# Fitting a helix to an archaeal sulfur carrier

How does a small protein cover a surface where greasy side chains lie among charges and exposed loop backbone? Burying hydrocarbon is favorable, but polar groups taken out of water need new partners. That is the problem posed by our target, the sulfur carrier subunit of an archaeal molybdopterin synthase.

Here is the target: MEVVIKLHGDIREKAGTDTVKLPINENETVDTLLIRLSKRHPVVIEAILDPTTGELKPYFNILLNGRRIQQLRGIHTKLKDRDEIAIFPPVAGGLTDFEKR

And here is our starting minibinder, 73 residues long: DLFDPNLTESERRLIVKILILLQIAKYRVMKGMSEKEALEYIKQIEKRLGSKKFQHYIDKARRDVREYFRRNQ

Predicted complex (target, then binder):
Amino acid sequence: MEVVIKLHGDIREKAGTDTVKLPINENETVDTLLIRLSKRHPVVIEAILDPTTGELKPYFNILLNGRRIQQLRGIHTKLKDRDEIAIFPPVAGGLTDFEKR
Amino acid sequence: DLFDPNLTESERRLIVKILILLQIAKYRVMKGMSEKEALEYIKQIEKRLGSKKFQHYIDKARRDVREYFRRNQ
């Protein structure tokens, strides 16, 4: 099983790519996927996660198949084979990169 | 292992948080955090967890920090 992660904004340049494909297990969740991503691209871990709590930083948006994970189960949302994850950094003015693109 | 079928959901969420924080520690060491600061950061993670069941992740993280500084001095 595998998922595709699309990186947007400043995260793309920091990671050196706009797309990451990662293998997943049957019980994979957004938070365990972020651990895998951080091992492949270490710069991402501190860019998006709070170093004190391990939680997603405020105003970062993670979409699962076009839906914000806050509308699901947050970082505990379960993943399936061929899911698409998009990560957007905060932008001034309140609009996400997904809405502009 | 994160996908151990014998873990409760609560235990899995705890271990995931542990591993996230330990990955942050590793990244900070690579970015110039001192050995003393890194070991103190790991100690704070250990205090928050309070679980002997996952202590081996903490112990490994300490060994990895000490080995990194030994090899890079």

The binder's first helix lies across the target's helical residues from D31 to E46 and the loop from L49 to E55, which its second helix also reaches. Every structure and outcome here is a computed prediction, not an experimental measurement. We compare each variant with the reference, meaning the best design so far.

## 1. R12→Y

Think of R12→Y as a predicted downgrade to binding. On the binder's first helix, R12 only brushes target N27, T29, D31 and T32. Tyrosine settles against T32, but binder F3 loses target N25 and E28. Removing a positive charge near the acidic D31 may also cost something. We keep arginine.

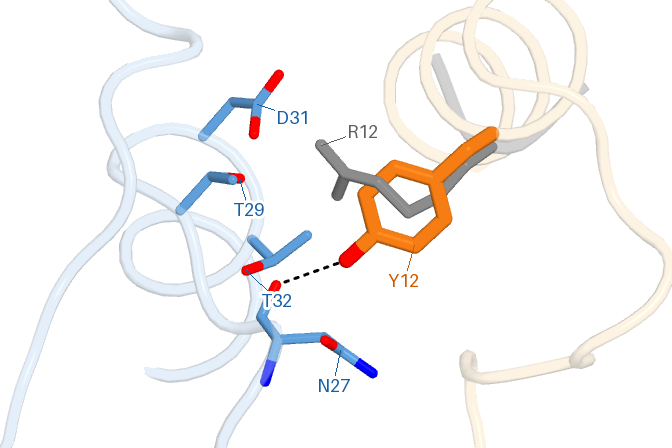
R12→Y beside target N27, T29, D31 and T32, with the old side chain gray, the new one orange and target residues blue. Dashes in these pictures mark polar contacts in a single prediction; the text follows the consensus of the predictions, so the two can differ.

## 2. I24→N and Y41→M

Next is the variant with I24→N and Y41→M, and the predicted verdict is an impaired binder. I24, on the first helix, rests against target I45 and P51, whereas asparagine merely grazes E46 and P51. On the second helix, Y41 packs against P51 and hydrogen-bonds to its backbone; methionine finds no lasting contact. Either loss could be responsible, and neither mutation stays.

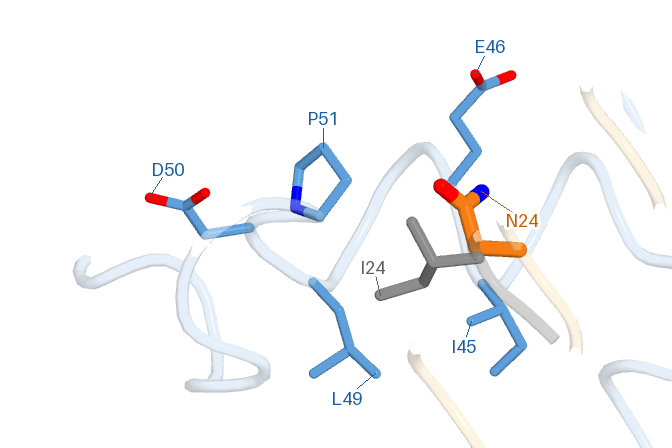
I24→N with target I45, E46, L49 and P51.

## 3. R12→W and I24→W

R12→W with I24→W versus the reference: far weaker predicted binding. The variant cannot be placed reliably on the target, so we have no new contacts to read. Tryptophan may be too bulky where I24 meets target I45 and P51, but we cannot separate that from the change at binder position 12. We stay with the start.

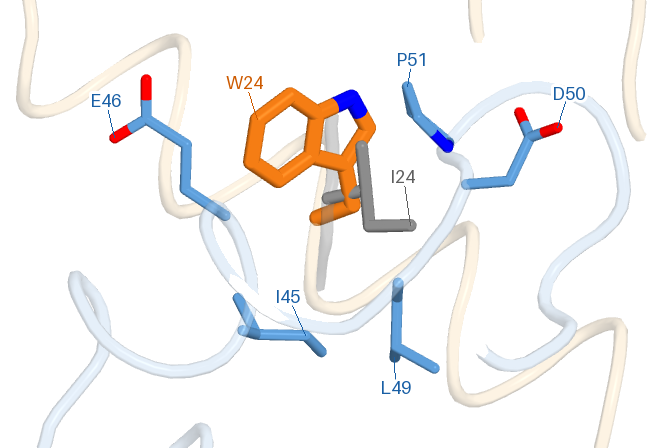
I24→W near target I45, E46, L49 and P51.

## 4. V16→F

My guess, from the prediction, is that V16→F greatly strengthens binding. Valine on the first helix touches target D31 and I35. Phenylalanine keeps both and reaches L34 and I75, suggesting that the ring fills a hydrophobic hollow too deep for valine. Elsewhere, binder I20 gains target I45, binder R12 gains target H76, and binder F3 shifts to target T32. This becomes the reference.

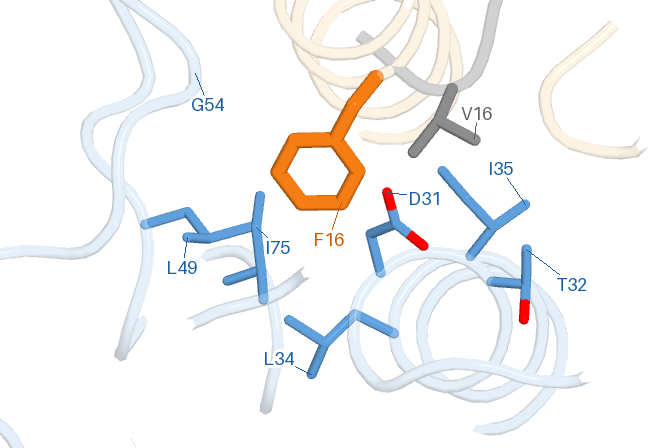
V16→F among target D31, L34, I35 and I75.

## 5. Y41→F

Think of Y41→F as a large downgrade to predicted binding. All we remove is a hydroxyl, but with it goes the hydrogen bond to the backbone of target P51, and the remaining ring hardly meets that proline. Binder L21 also loses target T52. The hydroxyl probably fastens the second helix to this loop, and tyrosine stays.

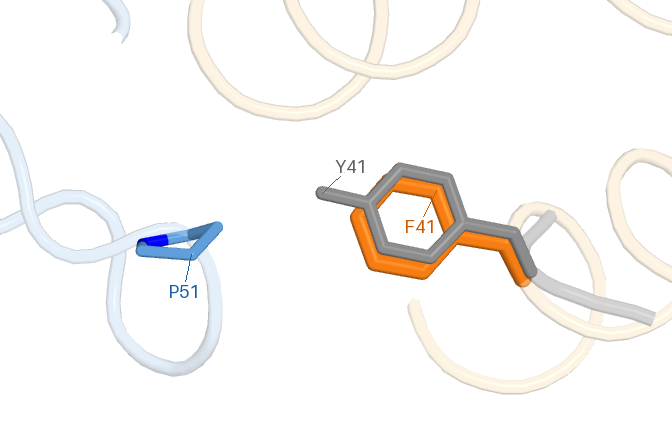
Y41→F next to target P51.

## 6. Y27→K and R28→K

For the variant with Y27→K and R28→K, the computed verdict is a severely impaired binder. In the reference's first helix, Y27 covers target P42, V43 and E46, while R28 forms a salt bridge with E46. Lysine offers neither a ring nor arginine's broad charged group, though without a trustworthy pose we cannot say which matters. Both mutations are dropped.

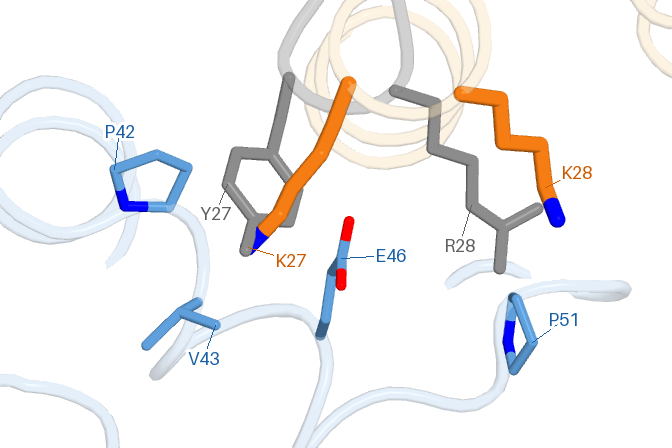
Y27→K and R28→K with target P42, V43, E46 and P51.

## 7. Q23→L

Q23→L versus the reference: weaker in the prediction. Glutamine on the first helix lies against target S38. Leucine contacts target I35 and K39 instead, and binder L19 loses its own contact with I35. The added hydrocarbon may simply compete for a surface that a neighbor already covers. We keep glutamine.

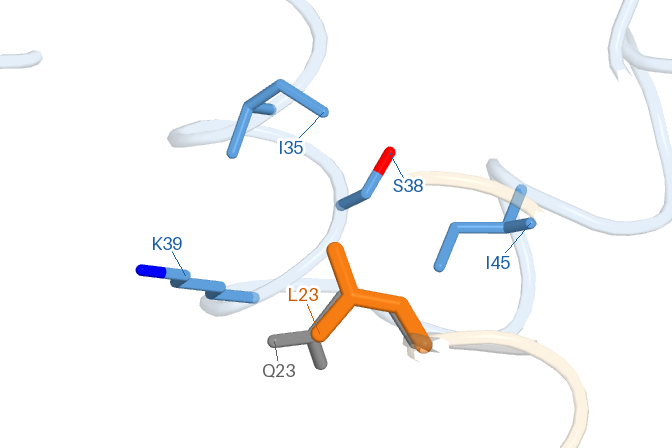
Q23→L beside target I35, S38, K39 and I45.

## 8. K17→R and Q23→H

I expect K17→R with Q23→H to weaken binding greatly. At binder position 17, arginine keeps lysine's packing against target G54 and E55 and adds a hydrogen bond to the T53 backbone, but lacks the E55 salt bridge. H23 retains target S38, hydrogen-bonds to it and touches K39, while binder L2 loses target I35. These mixed changes do not readily explain so large a drop. Neither mutation is kept.

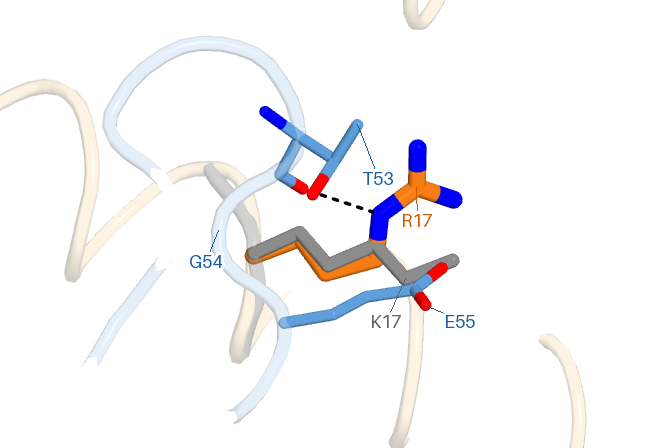
K17→R with target T53, G54 and E55.

## 9. R28→H

Think of R28→H as a large downgrade to modelled binding. The salt bridge to target E46 becomes a hydrogen bond from a shorter, mostly neutral side chain. Binder F3 gains target N27 and E28, and binder R12 hydrogen-bonds to target H76, yet these do not compensate. I infer that charge and reach matter opposite E46. Arginine stays.

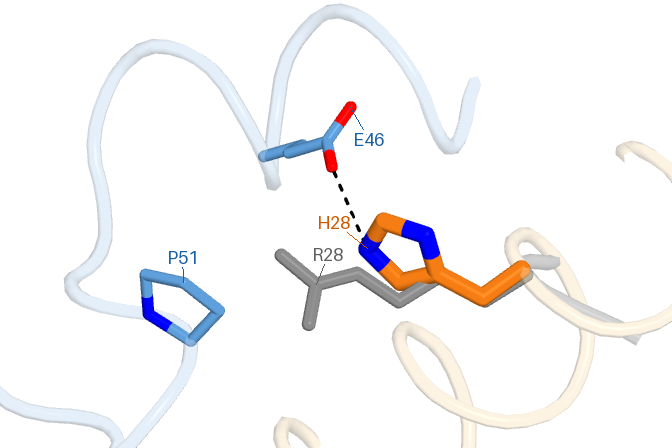
R28→H near target E46 and P51.

## 10. R12→N

For the R12→N variant, the predicted verdict is a badly impaired binder. In the current reference, R12 forms a salt bridge with target D31, hydrogen-bonds to T29 and leans on H76. Asparagine is short and uncharged, so it probably cannot span those partners, although the variant yields no dependable pose to check. We keep R12.

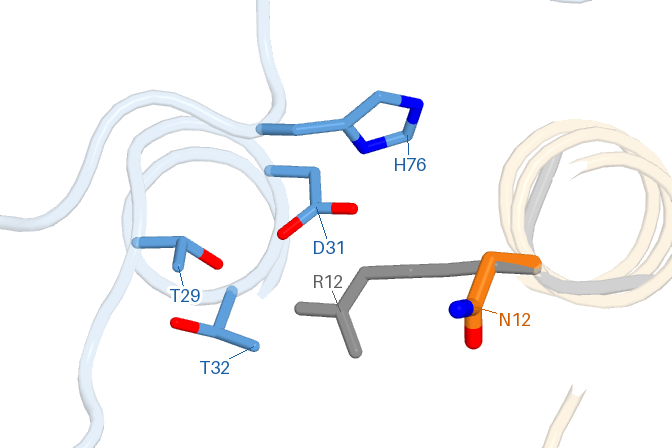
R12→N, laid onto the reference's pose, with target T29, D31, T32 and H76.

## 11. L21→A

Against the reference, L21→A is predicted to bind more weakly. Leucine extends from the first helix along the target loop at P51, T52, T53 and G54. Alanine's methyl group only skims P51, presumably leaving that stretch poorly covered. Leucine remains.

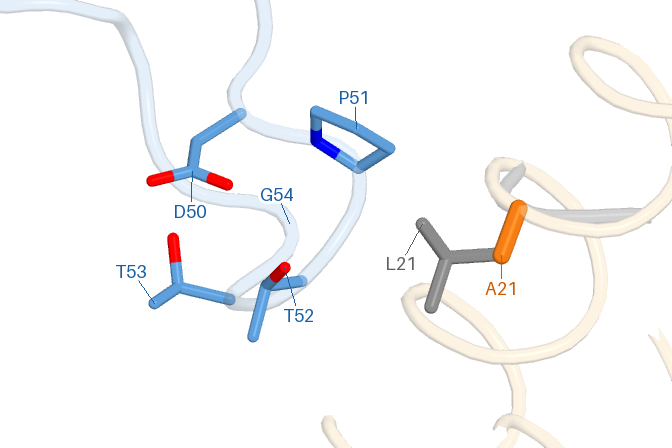
L21→A alongside the target loop from D50 to G54.

## 12. L2→M and F16→E

My reading of the prediction is that L2→M with F16→E weakens binding sharply. L2, in the binder's opening loop, touches target T32 and I35, while F16 sits among target D31, L34, I35 and I75. No reliable arrangement emerges for the variant. Burying a carboxylate among hydrocarbons and beside an aspartate looks costly, but the methionine could contribute too. Both are set aside.

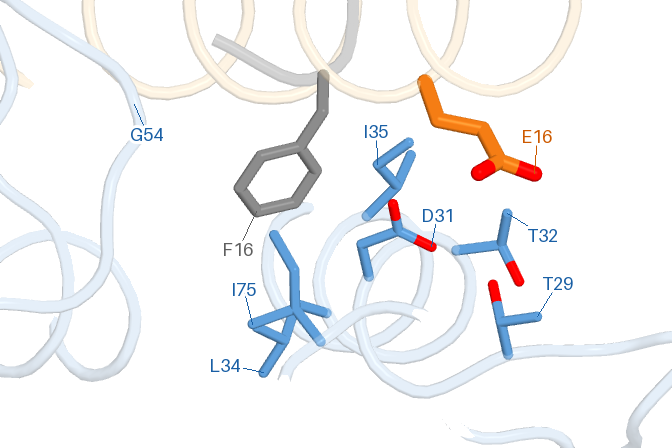
F16→E among target D31, L34, I35 and I75.

## 13. K17→R and I20→G

Think of K17→R with I20→G as a predicted upgrade to binding. This time arginine keeps the salt bridge to target E55 and the packing against G54 and E55 while adding the T53 backbone hydrogen bond. Glycine, on the first helix, gives up most of isoleucine's contact with target I35, I45 and L49.

Meanwhile binder F16 gains target L49 and L56, perhaps using the vacated space, and binder Q23 gains target K39. Binder R12 and I24 lose target H76 and P51, respectively. We cannot credit either mutation alone, and both enter the new reference.

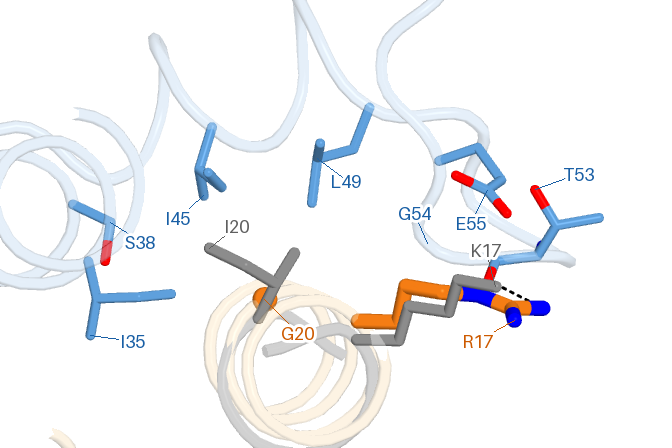
K17→R and I20→G with target I35, I45, L49, T53, G54 and E55.

## 14. R17→S

For the R17→S variant, the modelled verdict is an impaired binder. Serine still touches target G54 and hydrogen-bonds to its backbone, but loses the E55 salt bridge and the T53 bond. Binder R48 shifts its packing from target T52 to T53, and binder F16 loses target L56. A long, positive side chain seems to suit this loop better, and R17 stays.

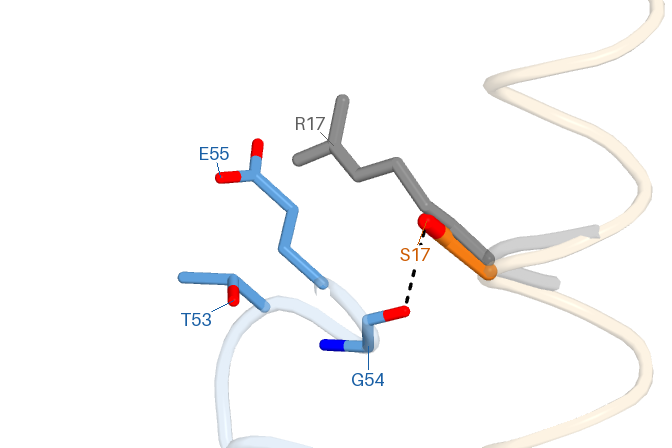
R17→S beside target T53, G54 and E55.

## 15. L2→I and Y27→V

L2→I with Y27→V versus the reference: weaker computed binding. I2 keeps target T32 but loses I35; V27 keeps target P42 but loses V43 and E46. Binder K31 gains a salt bridge to E46, while binder F16, Q23 and I24 each shed some packing. Thinner coverage plausibly explains the result, though we cannot divide the blame. Neither mutation carries forward.

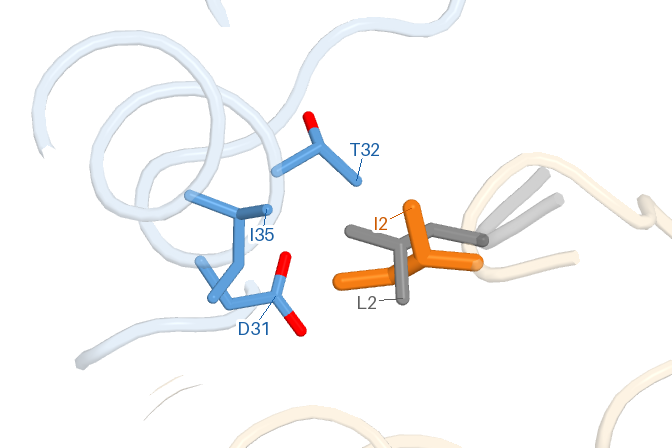
L2→I near target D31, T32 and I35.

## 16. F3→Y

My guess, going by the prediction, is that F3→Y leaves binding about unchanged. F3, in the binder's opening loop, has no consistent partner in this reference. Tyrosine hydrogen-bonds to target D31 and rests on T32. An exposed bond like this may do little more than replace one made with water. The reference stands.

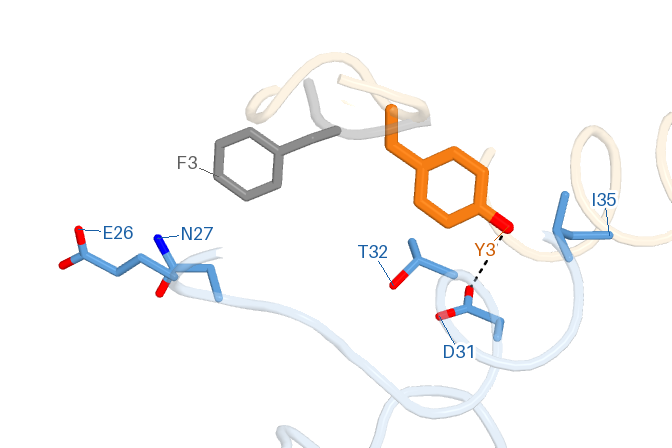
F3→Y with target N27, D31, T32 and I35.

## 17. R13→Y and F16→Y

Think of R13→Y with F16→Y as a large predicted downgrade. On the first helix, Y13 trades arginine's salt bridge with target E55 for contact with I75. Y16 retains target D31, L34, I35 and I75 but loses L49 and L56, and binder Q23 and I24 lose packing too. The lost charge, a hydroxyl in greasy surroundings, or both could be responsible. We keep neither.

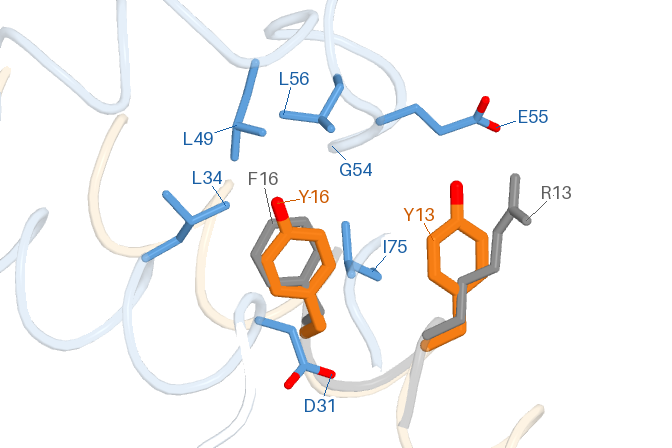
R13→Y and F16→Y among target D31, L34, L49, E55, L56 and I75.

## What this target wants

The best design overall carries V16→F, K17→R and I20→G. It has a confidently modelled interface and is predicted to bind far better than the start.

Its sequence is: DLFDPNLTESERRLIFRILGLLQIAKYRVMKGMSEKEALEYIKQIEKRLGSKKFQHYIDKARRDVREYFRRNQ

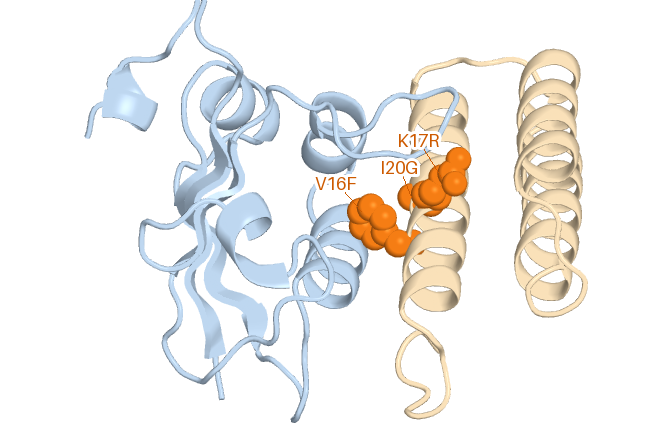
The whole final complex, with the target pale blue, the binder pale orange and side chains that differ from the start as orange spheres.

The predictions favor a hydrophobic center built on phenylalanine at binder position 16, facing target L34, I35, L49, L56 and I75. Leucine at 21 covers the target loop, and tyrosine at 41 bonds to its backbone at P51. Isoleucine at 24 and tyrosine at 27 extend the packing, though their evidence comes only from paired mutations. The same caution applies to glycine at 20.

Around that center, they favor long, positive side chains opposite the target's acids: binder R12 at D31, R17 and possibly R13 at E55, and R28 at E46.

They argue against neutralizing those arginines, trimming binder L21, removing the Y41 hydroxyl or replacing Q23 with leucine, and more tentatively against polar groups at position 16. An extra hydrogen bond from the opening loop brings no clear predicted gain. The favored binder fills the hydrophobic hollow while keeping its salt bridges and its hold on the target's loop backbone.